# Designing a nanobody against a DinB superfamily protein

Our target was a DinB superfamily protein from Bacteroidota, and the binder was a nanobody.

Target sequence: MKEPQRILELFEDLYNGEPWLDITLFGTLQNITAEAAAEKKYPNRNSIWEITNHLILWRLSVLDRVKGHVIESPETNYFYPIEDTSPKAWAKTIDNLEYSEKEWMEFLNGLPPKKLDDVYINNGLTNYEHIHGIIQHDAYHLGQIVLLSKHSY

Starting nanobody, numbered straight along the chain: EVQLQASGGGFVQPGGSLRLSCAASGYSISTLTMGWFRQAPGKEREFVSAIDSDDGLTTYYADSVKGRFTISRDNSKNTVYLQMNSLRAEDTATYYCAPVFVINGQVIKDFYSYWGQGTQVTVSS

Backbone model:
Amino acid sequence: MKEPQRILELFEDLYNGEPWLDITLFGTLQNITAEAAAEKKYPNRNSIWEITNHLILWRLSVLDRVKGHVIESPETNYFYPIEDTSPKAWAKTIDNLEYSEKEWMEFLNGLPPKKLDDVYINNGLTNYEHIHGIIQHDAYHLGQIVLLSKHSY
Amino acid sequence: EVQLQASGGGFVQPGGSLRLSCAASGYSISTLTMGWFRQAPGKEREFVSAIDSDDGLTTYYADSVKGRFTISRDNSKNTVYLQMNSLRAEDTATYYCAPVFVINGQVIKDFYSYWGQGTQVTVSS
Repeated sequence: MKEPQRILELFEDLYNGEPWLDITLFGTLQNITAEAAAEKKYPNRNSIWEITNHLILWRLSVLDRVKGHVIESPETNYFYPIEDTSPKAWAKTIDNLEYSEKEWMEFLNGLPPKKLDDVYINNGLTNYEHIHGIIQHDAYHLGQIVLLSKHSY
Repeated sequence: EVQLQASGGGFVQPGGSLRLSCAASGYSISTLTMGWFRQAPGKEREFVSAIDSDDGLTTYYADSVKGRFTISRDNSKNTVYLQMNSLRAEDTATYYCAPVFVINGQVIKDFYSYWGQGTQVTVSS
């Protein structure tokens, strides 16, 4: 099996497959209501919804980097307050997350192994480091989401 | 492969009108907020307009095009449109469509990876 395919399997497993850590990003978020996602349990911490948007935007931004586009980093680190807290708006957020996953799976499935060594000019990191970085980022924030969701009881 | 194909550009005189189309293949755009962007030679890309996924009820426009341009969508055709009226020389650019993220009425990020070839609009007397 080629390395891009191994990475693809780990990336997808964490999202909605059978990851080693036994929970998935998509499965966890599907069990969270719009009300729970919007809740600011701690005044200086991001809500589940804010974290979810942050994940989506970084996934899309890093996808541009590994495709060879130079993208400026946002001053907000992609954290924005949530004004529309309706169930419809939450469902749309989940649809955007699904969109980001479909695009990542398509990219990895078509990625030649030698392209893993390509370097992003702005930070000197390879495609390999960026792609593994997204998997790490997903896992890091999944832990935060799980913690926040259990404290809602 | 996900593809967005913009079309409908052309040469037009100041004050004229054009209608751009953006057809998606490889995925449904019915659940996505879609936007139009433009880039003139030697300039950075510029946001033009966006339309929300929910029945197309919410639209967004850059100040430079408000009142002149109208964005719309037809989900049954997997297509987004930009009606451009009262065209000016400053509107000359290559026009692209892409999915966008809009939070609090602001376009948060426009992503290059989903842009097709674009369609050229040239406004000249």

Every structure and every binding outcome I describe was computed by a model; none was measured in a laboratory.

## CDR3 against the target's helices and loops

The first candidate carried one substitution in CDR3, F101W. In the baseline, F101 lay against the target's I56, L57 and N96. The change was predicted to weaken binding, so the baseline stayed as it was. W101 kept only the N96 contact, and N104 of the binder lost its hydrogen bond to the backbone of the target's P81. The larger tryptophan ring probably fitted poorly beside I56 and L57.

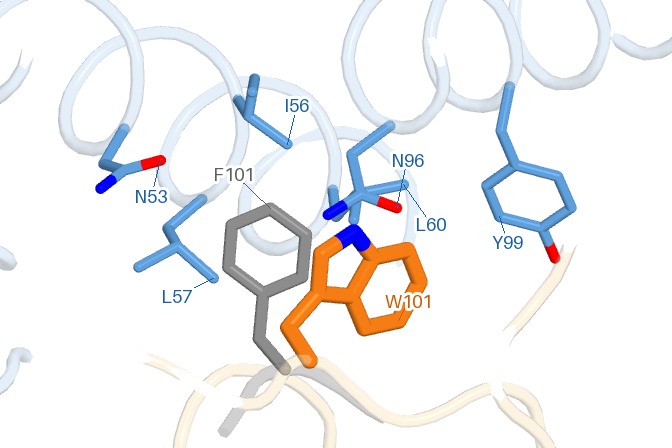
Close-up of F101W, with the old side chain in gray, the new one in orange and target residues including I56, L57 and N96 in blue. Here and below, any dashes link polar atoms that lie close in one sampled model; the discussion ignores those that don't recur across predictions.

Next came two CDR3 substitutions together, P99F and N104L. P99 rested on the target's Y99, while the N104 side chain hydrogen-bonded to the backbone of P81 and touched E83. This candidate, too, was predicted to weaken binding, and the baseline held. F99 still met Y99, and L104 still touched P81 and E83, but the hydrogen bond was gone, as was I103's contact with the target's N53. Leucine's side chain cannot hydrogen-bond, which may be part of the cost, though the pair was never separated.

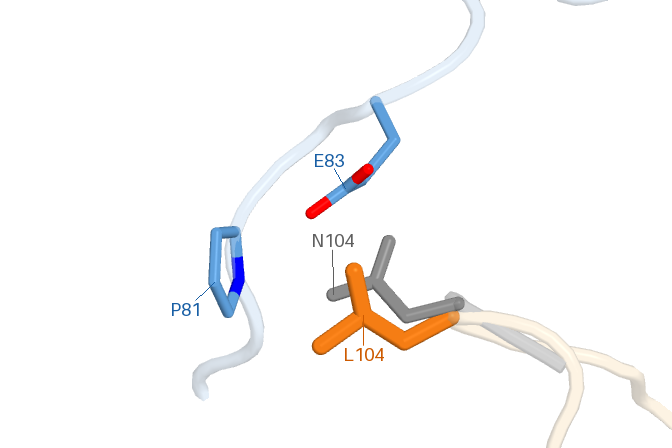
Close-up of N104L beside the target's P81 and E83.

## CDR2 beside K88

The third candidate paired D55E with G56D in CDR2. Neither original residue had a lasting contact with the target. Predicted binding was essentially unchanged, and the baseline was retained. E55 came only marginally within reach of the target's K88, and D56 made no lasting contact. That fits the flat result: the added acid had no settled partner in this model.

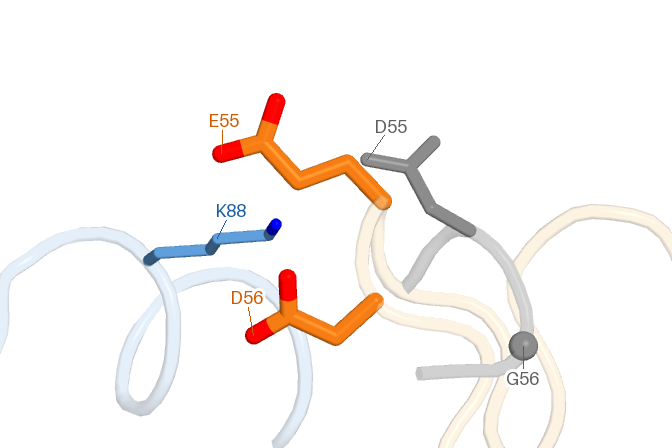
Close-up of D55E and G56D near the target's K88.

## CDR3 and its CDR1 neighbor

We then returned to CDR3 with I103Y and S113G. I103 sat against the target's N53 and Y80; S113 made only slight contact with D64 and H69. The pair was predicted to destabilize the complex severely, so neither was kept. The model found no dependable placement for this candidate, so its contacts can't be read. Tyrosine is bulkier and more polar than isoleucine and may not suit that site, but S113G could have contributed.

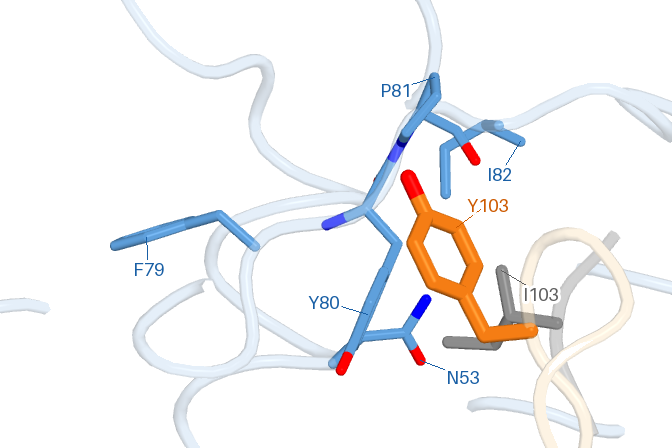
Close-up of I103Y, laid onto the earlier design's pose, near the target's N53, Y80 and P81.

The following candidate joined T31I in CDR1 to F101P in CDR3. T31 lightly touched the target's K92 and D95, and F101 still lay against I56, L57 and N96. Together they were predicted to weaken binding drastically, and the baseline did not move. Again the modelled pose was too uncertain to interpret. Proline lacks phenylalanine's aromatic ring, a plausible loss beside I56 and L57, but the share owed to T31I is unknown.

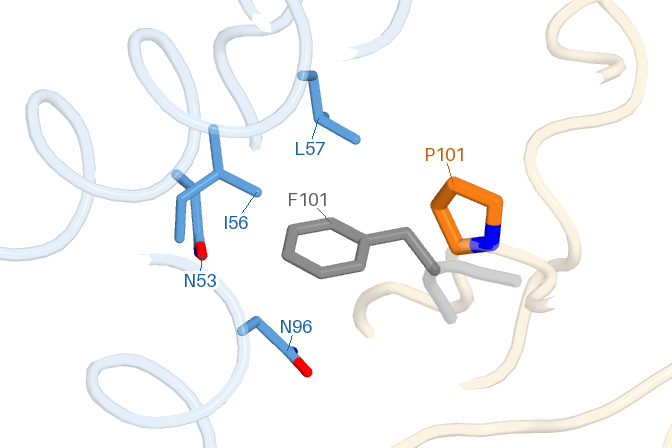
Close-up of F101P near the target's N53, I56, L57 and N96.

Then came D110A with Y112S, both in CDR3. D110 had no lasting target contact, and Y112 only brushed D64 and I71. This candidate was predicted to strengthen binding, and both substitutions entered the baseline. The binder shifted in its modelled pose. S112 formed a hydrogen bond to the target's D64, F101 gained contact with N53, and K109 gained contacts with L60 and S61, while F111 lost L57. A small polar residue may suit the space beside D64, but the pair's benefit can't be divided between its members.

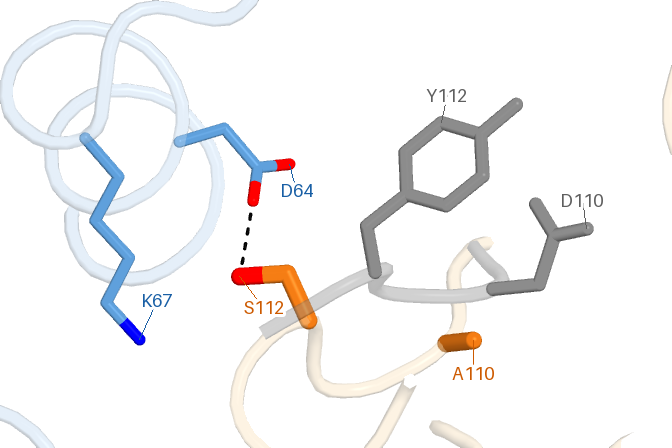
Close-up of Y112S and D110A, with the old binder laid onto the new pose, near the target's D64 and K67.

From that new baseline, a candidate combined T31E and F101L. T31 now lay against the target's D95, and F101 against N53, I56, L57 and N96. It was predicted to weaken binding, and we kept the baseline. L101 preserved every contact except N53. E31 made a hydrogen bond to K92 through its backbone, and T33 also bonded to K92, but D54 lost its salt bridge to that lysine and Y27 lost K102. Placing a negative charge near D95 may have been unfavorable; leucine's effect was not isolated.

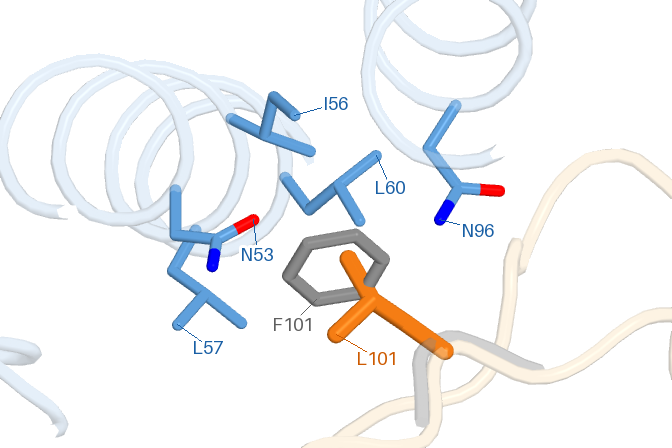
Close-up of F101L near the target's N53, I56, L57 and N96.

I103V and N104Q were tried together next. I103 touched the target's N53 and Y80, while N104 hydrogen-bonded to the backbones of P81 and E83 and lay against E83. Predicted binding weakened, leaving the baseline in place. V103 kept Y80 but lost N53, and Q104 made only faint contact with P81 and E83. T31 gained a hydrogen bond to D95 and I108 gained Y78, while D54 lost both K88 and K92. Valine is smaller than isoleucine, which may explain the lost reach to N53.

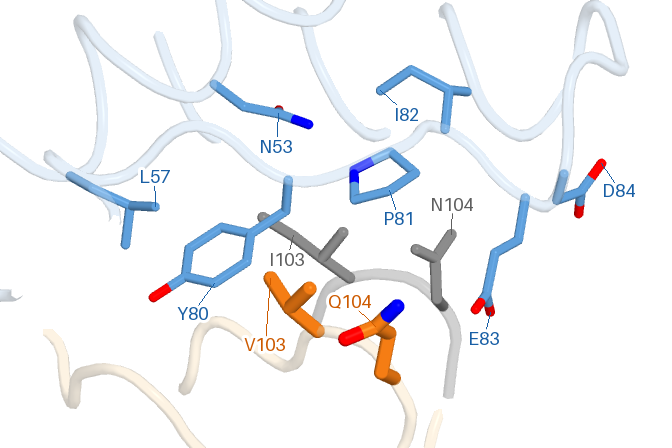
Close-up of N104Q and I103V near the target's N53, Y80, P81 and E83.

Another candidate carried I103L and S112Y. I103 had the same two partners, N53 and Y80, and S112 hydrogen-bonded to the target's D64. The complex was predicted to be destabilized, so the baseline went on unchanged. L103 kept Y80 but not N53. Y112 lay against D64 and H69 without the hydrogen bond, and D54's salt bridge to K92 and S113's hydrogen bond to K67 also disappeared. Y114 gained contact with E103. Losing those polar links probably mattered, though the two substitutions can't be ranked.

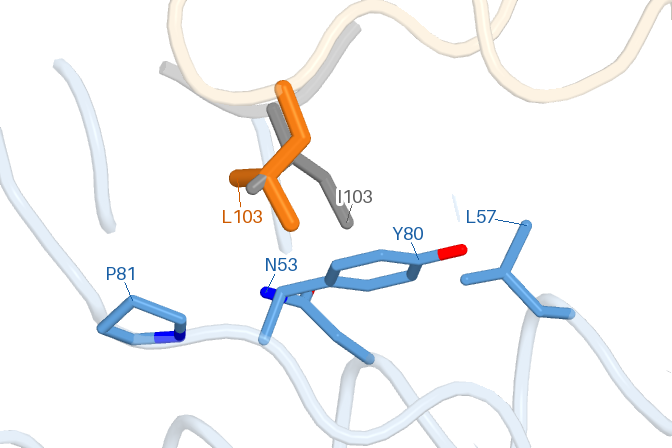
Close-up of I103L near the target's N53, L57, Y80 and P81.

F111I was a single substitution. F111 lay against the target's L60, N96, Y99 and E103. This change was predicted to weaken binding, and the baseline kept its phenylalanine. I111 held on to L60 and Y99 but lost N96 and E103. I108 gained Y78, while D54 lost its salt bridge to K92. Isoleucine has no aromatic ring, so it probably covered this mixed surface less well.

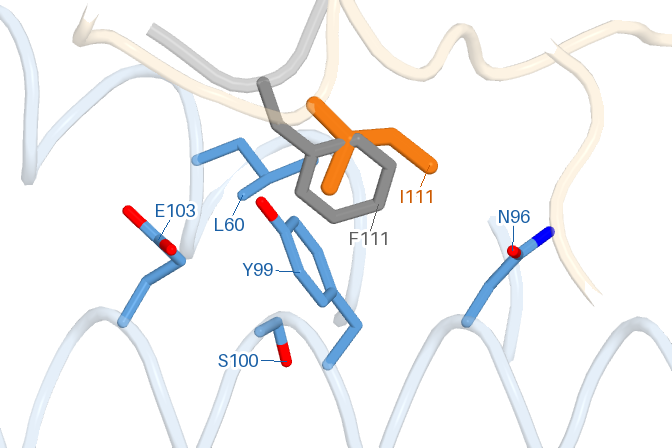
Close-up of F111I near the target's L60, N96, Y99 and E103.

## CDR1 and CDR2 at Y99 and K92

L32P and D52S were tested as a pair. L32, in CDR1, rested on the target's Y99; D52, in CDR2, formed a salt bridge with K92. The candidate was predicted to destabilize the complex by a wide margin, and the baseline kept both original residues. Neither replacement made a lasting target contact, and D54 also lost K88. Serine carries no charge to pair with K92, a likely part of the loss, but L32P may have hurt as well.

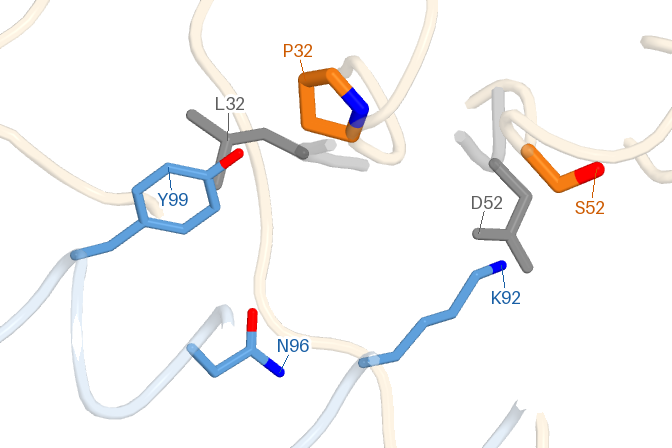
Close-up of L32P and D52S near the target's K92, N96 and Y99.

## CDR3 between L60 and E83

With K109H we had another single substitution. K109 touched the target's L60 and S61 and formed a salt bridge with D64. The swap was predicted to weaken binding, so K109 remained in the baseline. H109 kept L60 and hydrogen-bonded to D64, but lost S61 and the salt bridge. Histidine is usually uncharged near neutral pH, so it was probably a weaker partner for that acid.

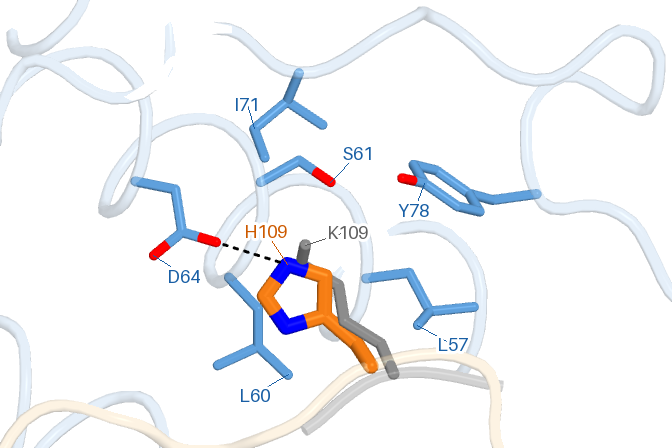
Close-up of K109H near the target's L60, S61 and D64.

N104T came alone, replacing the residue that hydrogen-bonded to the backbones of P81 and E83. It was predicted to weaken binding sharply, and the baseline stood. The binder's pose shifted, leaving T104 with only glancing contact with N53 and Y80. F101 gained L60 and Y99, and V102 gained a backbone hydrogen bond to N96, but Y27 lost Y99 and K102, and D54 lost K92. Threonine is polar but shorter than asparagine, and it probably could not keep the same partners.

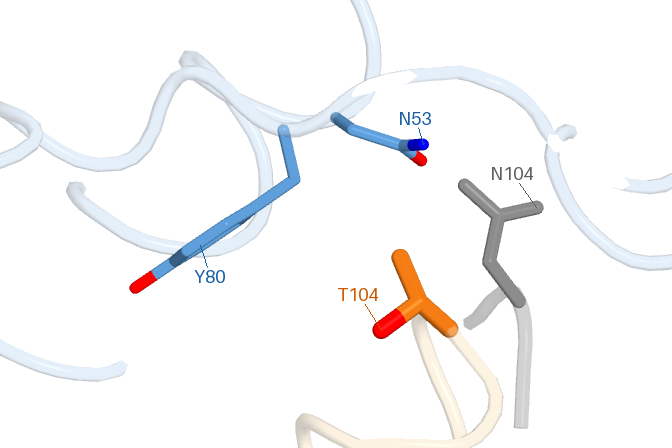
Close-up of N104T, with the old binder laid onto the new pose, near the target's N53 and Y80.

T31N and F101N formed the next candidate. T31 lay against the target's D95, and F101 against N53, I56, L57 and N96. Binding was predicted to weaken, and neither asparagine was adopted. N31 hydrogen-bonded to D95, but N101 kept only L57. I108 gained Y78, and S113 lost its hydrogen bond to K67. A small polar side chain was probably a poor substitute for phenylalanine beside I56 and L57.

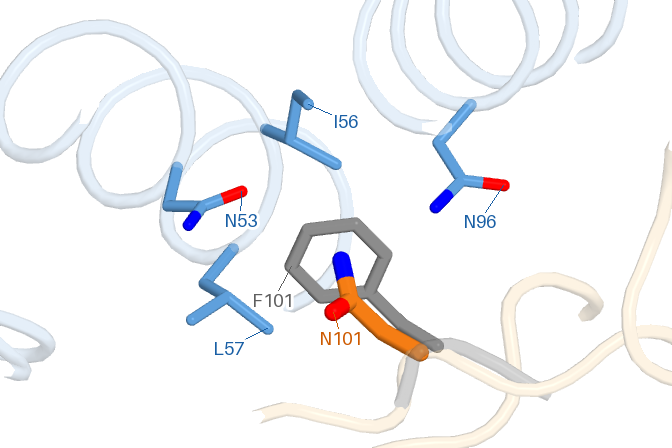
Close-up of F101N near the target's N53, I56, L57 and N96.

N104M was then paired with S113H. N104 had its backbone hydrogen bonds to P81 and E83; S113 hydrogen-bonded to the target's K67 and E103. The pair was predicted to destabilize the complex strongly, leaving the baseline untouched. M104 still touched P81 and E83, but without hydrogen bonds. H113 kept K67 and contact with E103, lost the hydrogen bond to E103, and added F107. Methionine's nonpolar side chain probably could not replace asparagine's polar role, though S113H clouds the reading.

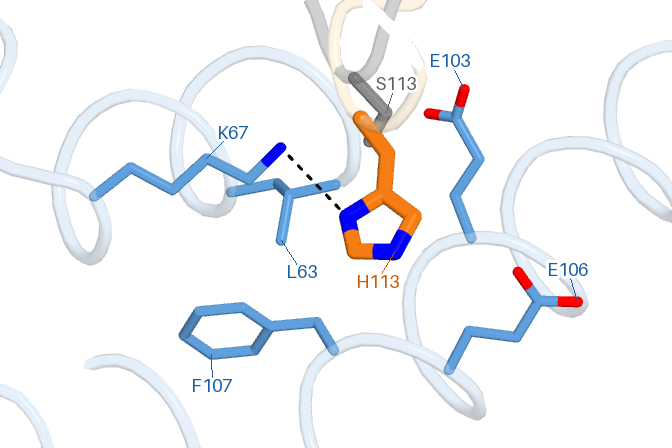
Close-up of S113H near the target's K67, E103, E106 and F107.

N104G arrived with K109N. The old N104 bonded to the P81 and E83 backbones, and K109 held L60, S61 and D64. This candidate was predicted to weaken binding severely, and both original residues stayed. G104 only grazed E83, N109 had no lasting target contact, and the pose shifted. F101 gained L60, but Y27 and D54 lost their listed partners, Y99, K102 and K92. Glycine has no side chain to hydrogen-bond, and asparagine no positive charge to offer D64; either could have contributed.

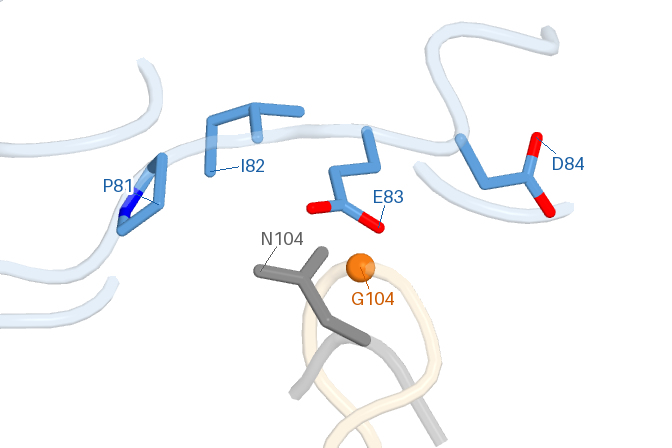
Close-up of N104G near the target's P81, I82, E83 and D84.

## CDR2 and the later part of CDR3

G56D in CDR2 returned, this time with Q106R in CDR3. Neither G56 nor the binder's Q106 had a lasting target contact. The pair was predicted to strengthen binding, and both entered the baseline. D56 and R106 made no lasting contacts either; instead, the binder's Y114 gained a hydrogen bond and close contact with the target's E106. Those contacts don't show how the substitutions produced the gain.

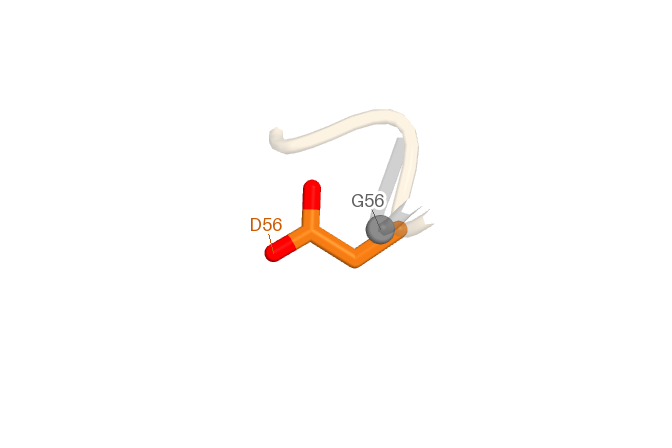
Close-up of G56D, with no target residue near enough to be drawn.

D54R reversed a charge in CDR2. D54 formed a salt bridge with the target's K92. The substitution was predicted to stabilize the complex, and R54 joined the baseline. It formed a salt bridge with D95 and lay against A91 and K92. D56 gained a salt bridge with K92, while D55 lost one with K88. Opposite charges pairing at D95 probably helped, with D52 and D56 still facing K92.

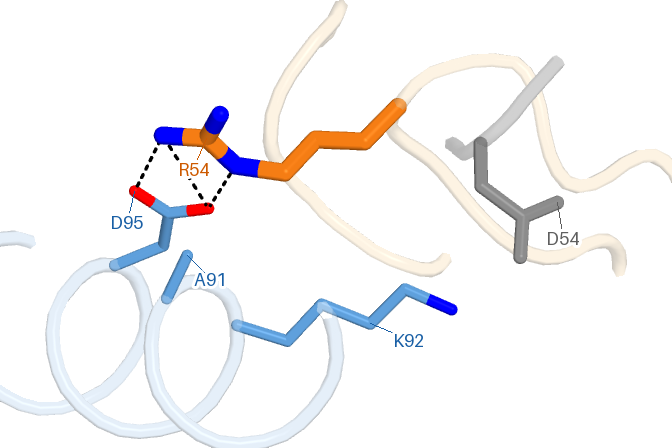
Close-up of D54R near the target's A91, K92 and D95.

## The whole complex

That last candidate was the overall best, predicted to bind far more strongly than the starting nanobody. It carried G56D, D54R, Q106R, D110A and Y112S.

Final nanobody: EVQLQASGGGFVQPGGSLRLSCAASGYSISTLTMGWFRQAPGKEREFVSAIDSRDDLTTYYADSVKGRFTISRDNSKNTVYLQMNSLRAEDTATYYCAPVFVINGRVIKAFSSYWGQGTQVTVSS

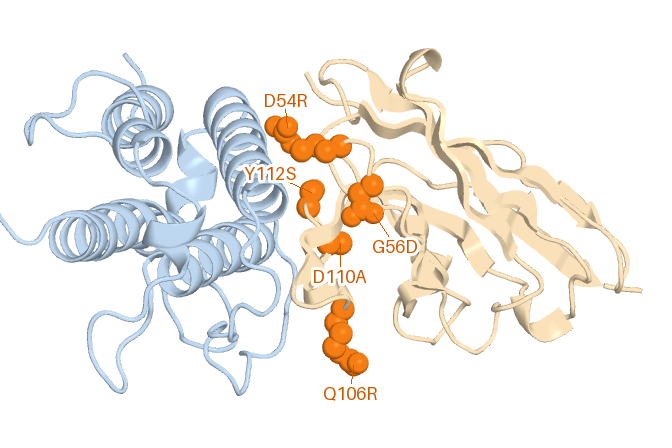
The whole final complex, with the target in pale blue, the binder in pale orange and side chains that differ from the start as orange spheres.

## What this target wants from a binder

The predictions favor an aromatic F101 against the target's N53, I56, L57 and N96. Tryptophan alone was worse; proline, leucine and asparagine also fell short, but always alongside a change at T31. F111 is favored over isoleucine near L60, N96, Y99 and E103. I103 suits N53 and Y80, although its alternatives were all tested in pairs.

At position 104, they favor asparagine, which bonds to the P81 and E83 backbones. Threonine failed alone, and leucine, glutamine, methionine and glycine failed in company. K109 is favored for its positive charge near D64, and S112 for its small polar side chain there, with less certainty because its changes were paired.

In CDR2, the predictions favor R54 toward D95, with acids at 52 and 56 toward K92. The case for D56 is tentative: G56D was neutral in one pair and helpful in another. L32 and D52 are best left together, since their joint replacement was costly. Avoid oversized or small polar replacements at 101, and avoid giving up the polar link at 104 or the charge at 109.